# Mutating a helical minibinder against Ktr system potassium uptake protein A

The binder covers a mostly helical surface of bacterial Ktr system potassium uptake protein A, where leucine, isoleucine, methionine and phenylalanine side chains lie among acidic residues and lysines. It is 66 residues long and meets this surface with its first and third helices. All structures and binding outcomes described here come from a structure prediction model, not from measurement.

Target sequence: MKSKKSKKSILIIGLGKFGRYLALKMQELGNQVMVVDKEEAESQKLATKIDDIFIGDCTNEEVLKSLGITDFDICFVTIGENFEASITITMLLKKLGARYTVVKTGSDLQSDLLKKIGADEIIYPEKELAEKLSLKYHTGYSMKSYLELNQDYSIIEMDVPKHWIGNSLTELNLRRKLGLNIIAIKNSGSVNVVPEPEEHFRENDVIVVVGRQSTIIEYIQE

Starting binder: SQAEFLLNLSRTNLEFGKRLLREGGTLEELDAYFAAMREIVKDNPDAQYILEAFYEFFRLRVIAAQ

Predicted starting complex, target first:
């Protein structure tokens, strides 16, 4: 097996706003990036920033063949509003032996169908961002970061609730009472990973907690 | 063109499946539609691939709605 490199060969099909940002960021990280869009105007916006730009309609199999699909580590399909084109392109990429295909979706309905057609990964940026923003503004600014483990459980980085300050993990008994596990406490340049049960919460602590999303969200509001 | 045909196939299957679910359609209606579509695309492997994905997708949802 050949040694893996940090640098990847990336194909991006569709240069809407998401595709443009993805292309620029992937190149900034040192990857080899080729972008393809059917409209010349979209390609011109990147002409001085991305070296490998191709103008073509990827619903046409011959266009995809000309790109050498098996040479890319990852193919992104980031077409905006044309779901049917995404279906065709995803099928053709699988037919042509694409190593890994990531497809942007505009709905949950589309996600399952694109997976059946051959997508390896589905991304839904609008939904993902909307969910993050909803939690942030529902809870105020106490929640700083959020990682979904599954549909029920999350890891959340948040400001310590005011009513916890001065109490220890033992005194609050969060694990047994609420199913909440504190895995780190951060304060002013220090990080206490797997804190001792006797540790007391202090003003300006930032906690990293694992538990049910609904429990964490409800408890933050209190 | 093949590309245009595949795009139209996807649109038609999506429209049919959504209407069937909205109106409480049956597996028999679903199977009849897709049997007819299979005949239309019998010589087109790319179309067959797409068609079967749509069939599997809607079949599961019709069953869940029963």
């Amino acid at each position: 097996m050949k040694s893996k490199k940090s640098k990847k060969s990336i194909l991006i099909i569709g240069l809407g706003k998401f595709g443009r940002y993805l292309a620029l960021k992937m190149q900034e990280l040192g990857n080899q990036v080729m972008v393809v869009d059917k409209e010349e105007a979209e390609s011109q916006k990147l002409a001085t920033k991305i070296d490998d730009i191709f103008i073509g309609d990827c619903t046409n199999e011959e266009v995809l063949k000309s790109l050498g699909i098996t040479d890319f580590d990852i193919c992104f399909v980031t077409i905006g509003e044309n779901f049917e084109a995404s279906i065709t392109i995803t099928m053709l990429l699988k037919k042509l032996g694409a190593r890994y295909t990531v497809v942007k979706t505009g709905s949950d309905l589309q996600s399952d169908l694109l997976k059946k057609i051959g997508a390896d990964e589905i991304i839904y940026p609008e939904k993902e961002l909307a969910e993050k923003l909803s939690l942030k503004y529902h809870t105020g600014y106490s929640m700083k970061s959020y990682l979904e483990l599954n549909q029920d459980y999350s890891i959340i980085e948040m400001d310590v609730p005011k009513h916890w300050i001065g109490n220890s993990l033992t005194e609050l008994n969060l694990r047994r009472k609420l199913g909440l596990n504190i895995i780190a406490i951060k304060n002013s340049g220090s990080v206490n990973v797997v804190p001792e049960p006797e540790e007391h919460f202090r003003e300006n602590d930032v906690i990293v907690v694992v538990g049910r999303q609904s429990t964490i969200i409800e408890y933050i509001q209190e | 063109s093949q590309a245009e045909f595949l795009l139209n196939l996807s649109r038609t299957n999506l429209e049919f499946g959504k209407r069937l679910l909205r109106e409480g359609g049956t597996l028999e209606e679903l199977d009849a539609y897709f049997a007819a579509m299979r005949e239309i695309v019998k010589d087109n492997p790319d179309a067959q691939y797409i068609l079967e994905a749509f069939y599997e997708f809607f079949r599961l949802r019709v069953i869940a709605a029963q």

Each step mutates the parent, meaning the best design so far.

## Step 1: L6A, F54L and L60V

Binder Phe54, on helix 3, rests against target Leu113. Leu6, on helix 1, only grazes target Thr88 and Met91, as Leu60, on helix 3, does target Lys116. With all three made smaller, the design is much less likely to bind, by the model. No reliable pose emerges, and the parent stays. Lost hydrophobic packing may be responsible, but the mutations cannot be judged separately.

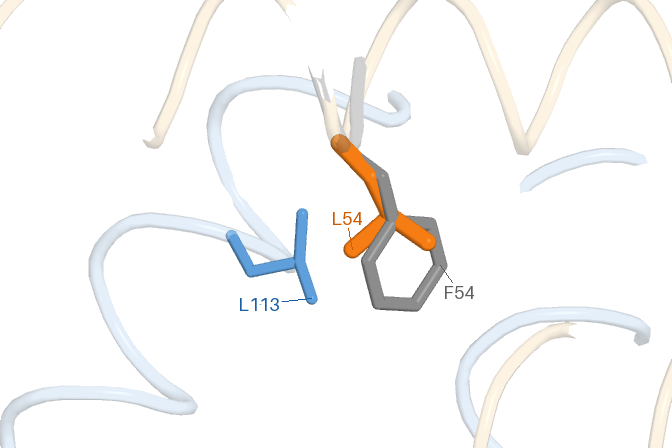
F54L beside target Leu113, with the old side chain gray, the new one orange and the target residue blue. These views use one predicted model apiece and draw its polar contacts as dashes; the discussion ignores those that don't recur across predictions.

## Step 2: F54I

Isoleucine replaces the binder's Phe54 ring against target Leu113. The modelled interaction is essentially unchanged, and the parent is kept. Ile54 holds the same contact, while binder Arg61 now touches target Leu109. An aromatic ring seems unnecessary here.

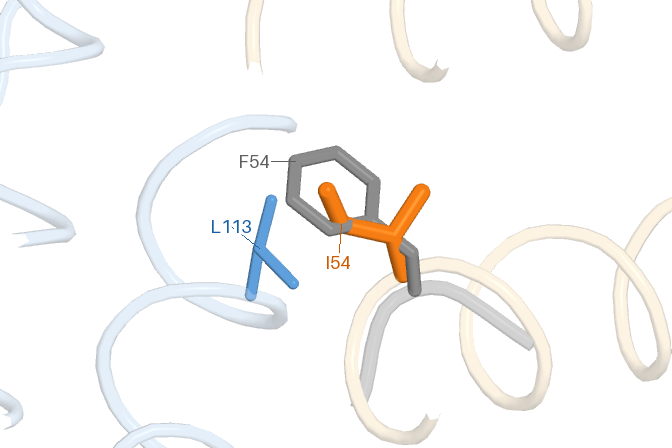
F54I beside target Leu113.

## Step 3: F57W

Binder Phe57, which lies across target Leu109, Asp112, Leu113 and Lys116, becomes tryptophan. This is expected to hurt. The model cannot place the variant with confidence, perhaps because the larger ring crowds the target helix, and it is dropped.

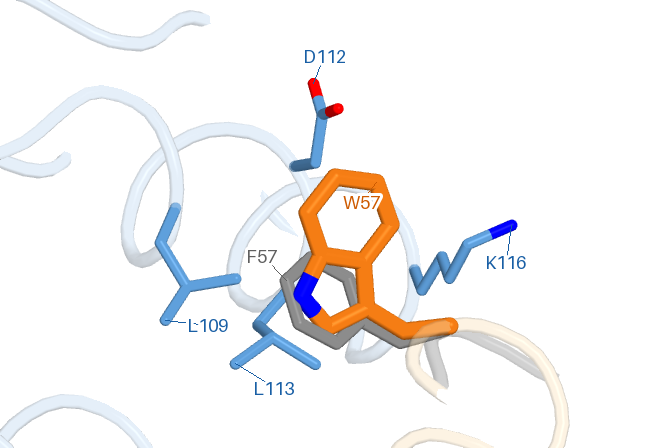
F57W with target Leu109, Asp112, Leu113 and Lys116.

## Step 4: L6F

Phenylalanine replaces binder Leu6, which just reaches target Thr88 and Met91. The variant is expected to be a weaker binder and is set aside. With no dependable pose, contacts cannot explain why, though a light contact need not mean there is room for a ring.

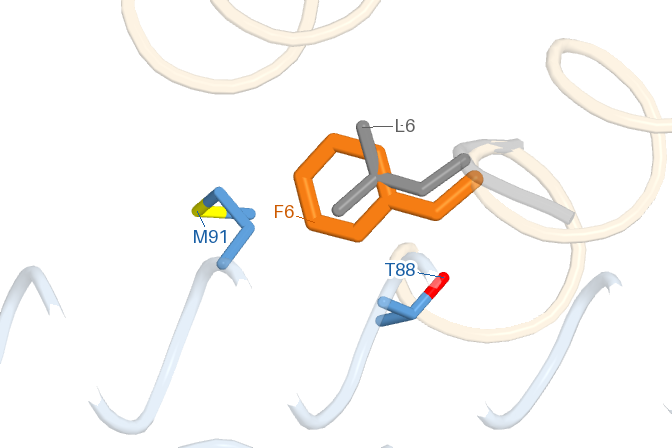
L6F near target Thr88 and Met91.

## Step 5: L14W, D46L and A53Y

Binder Leu14 sits against target Phe83, and Ala53 against target Ile117. Binder Asp46 touches the target's Met91 and forms a salt bridge with its Lys95, close to its like-charged Glu61. Mutating all three makes the modelled interaction much weaker, leaving the pose uncertain and the parent in place. Added bulk, the lost salt bridge or both could be the cause.

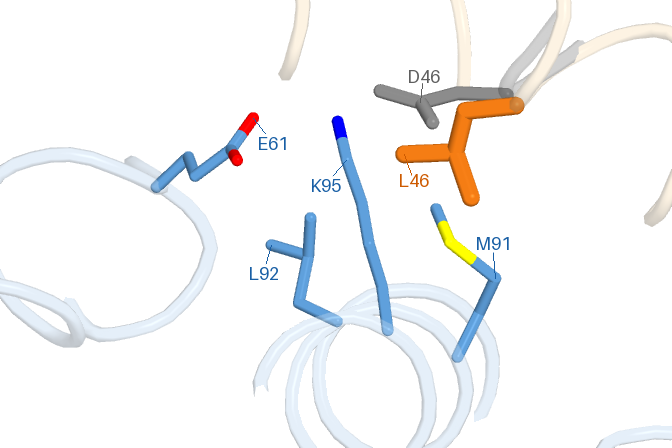
D46L laid onto the parent's pose, with target Glu61, Met91, Leu92 and Lys95.

## Step 6: S10R

The binder's small Ser10, on helix 1 against target Glu84, becomes arginine. The mutation is expected to hurt badly and is not kept. No convincing complex forms. Arginine could in principle pair with the glutamate, but it probably does not fit the space serine occupies.

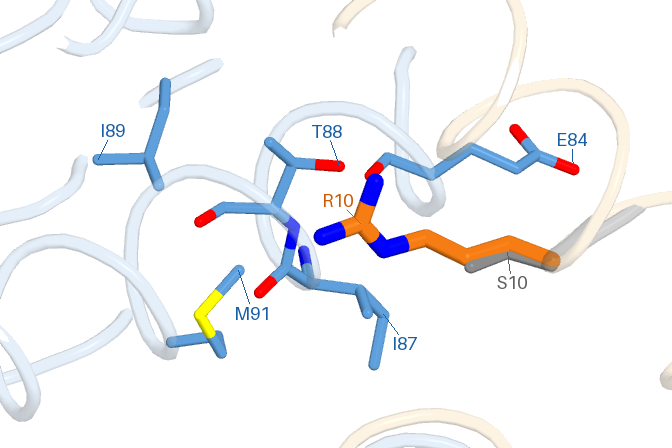
S10R laid onto the parent's pose, with target Glu84, Ile87, Thr88 and Met91.

## Step 7: R61Y

Tyrosine replaces binder Arg61, the salt-bridge partner of target Asp112. By the model, this design is less likely to bind, so arginine stays. The variant has no trustworthy placement, plausibly because a neutral ring cannot replace the charge pair.

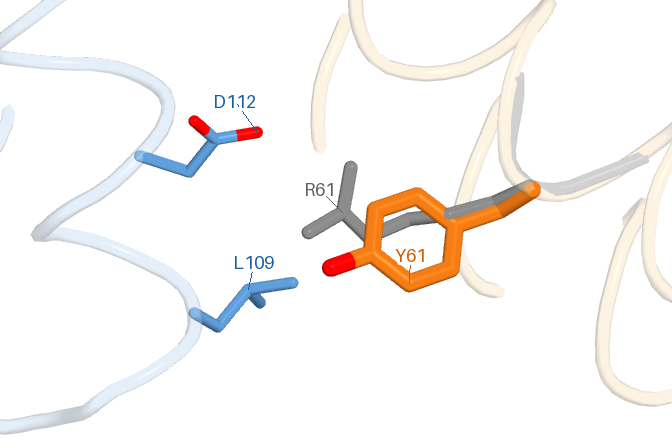
R61Y laid onto the parent's pose, with target Leu109 and Asp112.

## Step 8: L60E

Binder Leu60, which brushes target Lys116, becomes glutamate. The modelled interaction gets much stronger, and this variant becomes the parent. Glu60 forms a salt bridge with that lysine, which now also touches binder Ala53. The likely gain comes from turning a marginal nonpolar contact into a complementary charge pair.

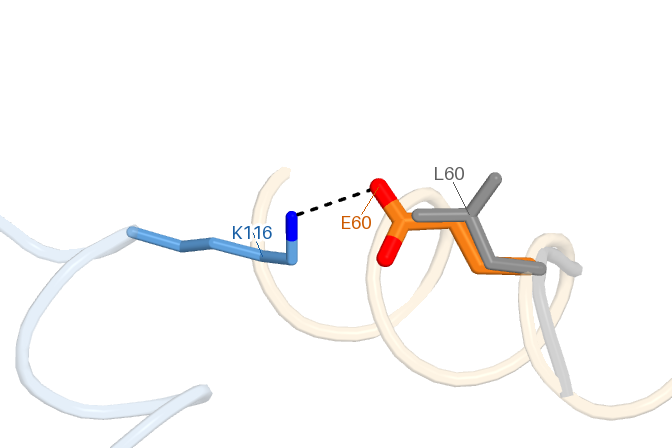
L60E beside target Lys116.

## Step 9: Y49K, I50R and E60D

Binder Tyr49 lies on target Met91 and Ile117 and hydrogen-bonds to the latter's backbone. Its neighbour Ile50 covers target Ile87 and Met91, while Glu60 pairs with target Lys116. Together the three mutations are expected to hurt severely, and none is kept. The pose is unresolved. Positive charges probably suit this hydrophobic patch poorly, although the shorter acid may also contribute.

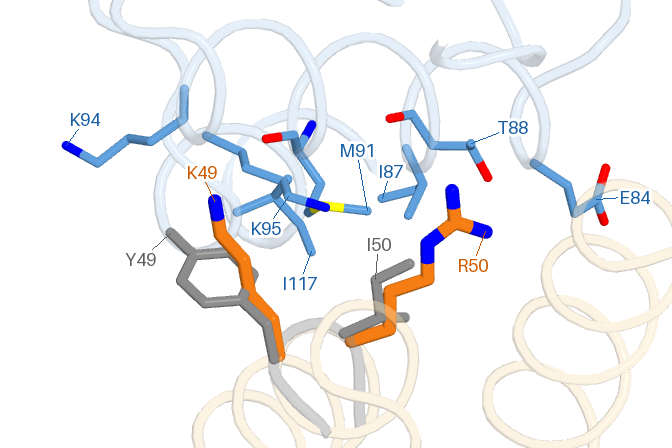
I50R and Y49K laid onto the parent's pose, with target residues including Ile87, Met91 and Ile117.

## Step 10: L7Q

Glutamine replaces binder Leu7, on helix 1 against target Glu84 and Ala85. The result is expected to be a stronger binder and becomes the parent. Gln7 keeps both contacts, and binder Lys18 now reaches target Leu109. A small shift of helix 1 is possible, but the local contacts do not explain the gain.

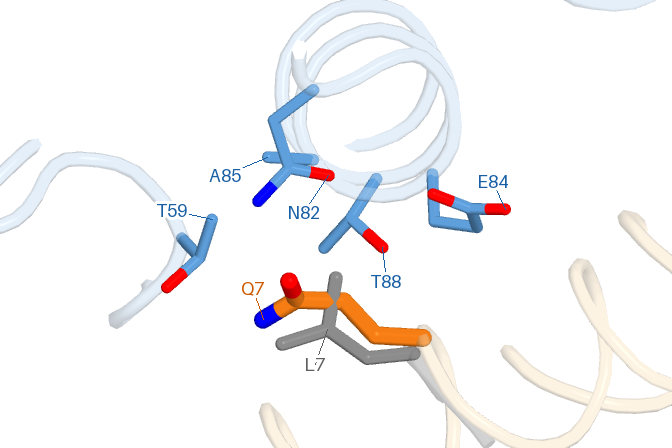
L7Q with target Thr59, Asn82, Glu84, Ala85 and Thr88.

## Step 11: L14Q

The same substitution comes at binder Leu14, against target Phe83. The model makes this variant far less likely to bind, and the parent stands. Gln14 still touches the ring and adds a hydrogen bond to target Glu84, while binder Lys18 leaves target Leu109. The hydrogen bond apparently cannot make up for a poorer hydrophobic match.

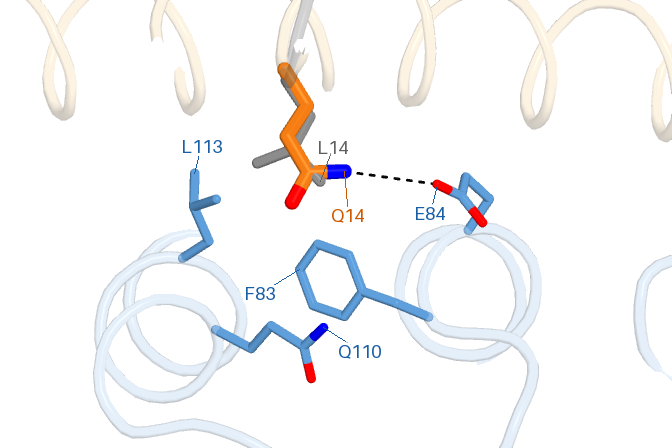
L14Q with target Phe83, Glu84, Gln110 and Leu113.

## Step 12: Y49D

Aspartate replaces binder Tyr49, whose ring spans target Met91 and Ile117. The modelled interaction becomes far weaker, so tyrosine is retained. Asp49 scarcely reaches either residue, the backbone hydrogen bond disappears, and binder Lys18 again loses target Leu109. As step 9 suggests, this site seems to favor the ring over a charged side chain.

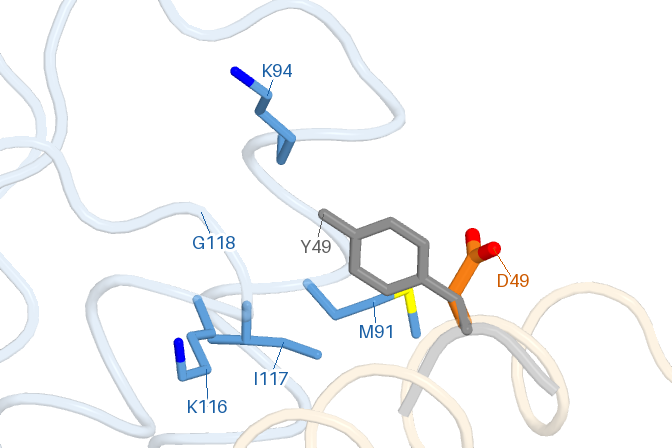
Y49D with target Met91, Lys94, Lys116, Ile117 and Gly118.

## Step 13: L14V, K18L and E56H

In the parent, Leu14 contacts target Phe83, Lys18 contacts target Leu109, and Glu56 skims target Lys116. The triple mutant is expected to be a much weaker binder and is discarded. Leu18 and His56 keep their predecessors' contacts, but Val14 only grazes target Phe83 and Leu109. Valine's short reach is a plausible cause, though losing an acid near the target lysine may matter too.

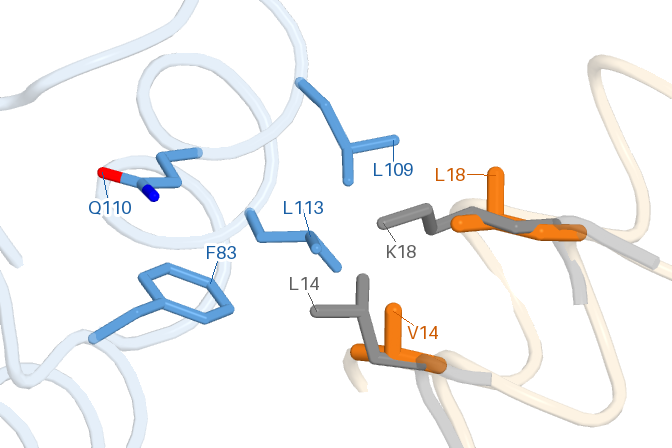
L14V and K18L with target Phe83, Leu109, Gln110 and Leu113.

## Step 14: Q7L, F54I and F57V

Binder Gln7, against target Glu84 and Ala85, returns to leucine. Smaller branched residues replace Phe54, on target Leu113, and Phe57, on target Leu109, Asp112, Leu113 and Lys116. The combination is expected to help, and all three are carried forward.

Each position keeps its partners. Binder Phe58 and Arg61 gain contact with target Leu109, while binder Ala53 loses target Lys116. Less bulk may let helix 3 settle closer, but this step alone cannot assign credit.

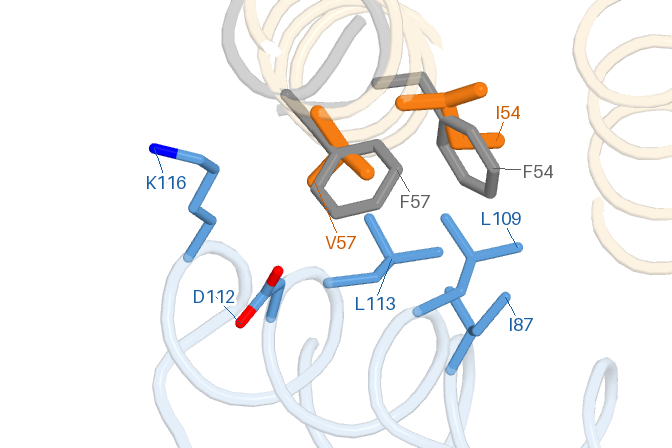
F57V and F54I with target Ile87, Leu109, Asp112, Leu113 and Lys116.

## Step 15: F58V

Binder Phe58, now resting on target Leu109, becomes valine. The modelled interaction weakens, and the parent is unchanged. Val58 makes no consistent target contact, although binder Leu14 picks up target Leu113. Valine is probably too short to bridge the gap.

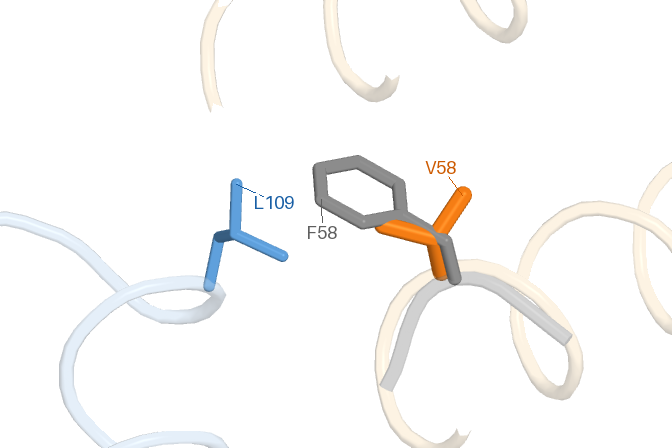
F58V beside target Leu109.

## Step 16: V57F

Phenylalanine returns in place of binder Val57, amid target Leu109, Asp112, Leu113 and Lys116. This design is less likely to bind, by the model, so valine stays. The ring touches the same residues, but binder Glu56 loses its packing against target Lys116, and Phe58 loses target Leu109. This isolates a benefit of valine in this background. Along with F57W, it suggests that bulk here holds neighbouring side chains away from the target.

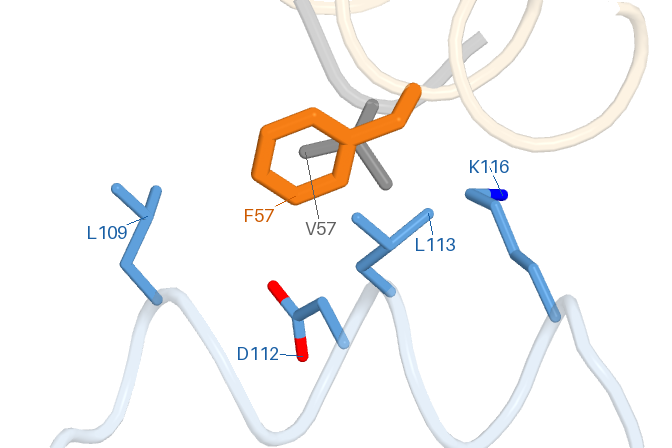
V57F with target Leu109, Asp112, Leu113 and Lys116.

## The design with F54I, F57V and L60E

The best design comes from step 14. It differs from the start by F54I, F57V and L60E, and is expected to be a much stronger binder, with a confidently predicted interface.

Final binder: SQAEFLLNLSRTNLEFGKRLLREGGTLEELDAYFAAMREIVKDNPDAQYILEAIYEVFRERVIAAQ

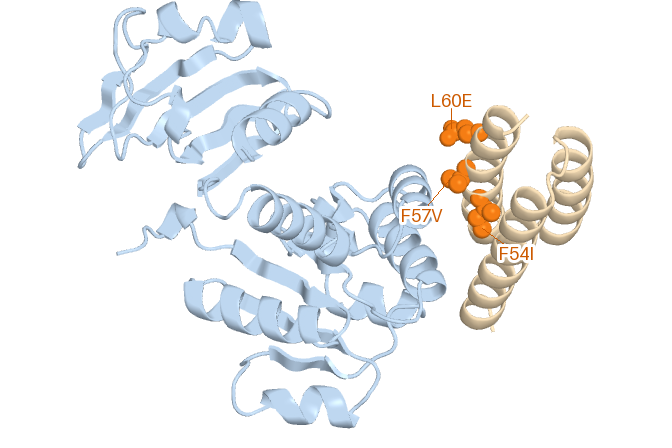
The whole final complex, with the target pale blue, the binder pale orange and side chains that differ from the start as orange spheres.

## What this target wants from a binder

The predictions favor a hydrophobic centre with closely matched side-chain sizes. Binder Leu14 covers target Phe83, Tyr49 spans target Met91 and Ile117 and supplies a backbone hydrogen bond, and Ile50 meets target Ile87 and Met91. Over target Leu109 and Leu113, the model accepts isoleucine or phenylalanine at binder position 54, and prefers a compact valine at 57 beside a longer-reaching phenylalanine at 58.

Around that centre, the predictions favor complementary charges, most clearly binder Glu60 with target Lys116 and binder Arg61 with target Asp112. Binder Asp46 and Glu56 also pair with target Lys95 and Lys116, respectively, though neither is tested alone. Binder position 7 accommodates leucine or glutamine, with glutamine ahead in the only direct comparison.

On the binder, the model disfavors added bulk at positions 6, 10 and 57, a polar side chain at 14, a charge in place of Tyr49, a shortened side chain at 58, and giving up the salt bridge at 61.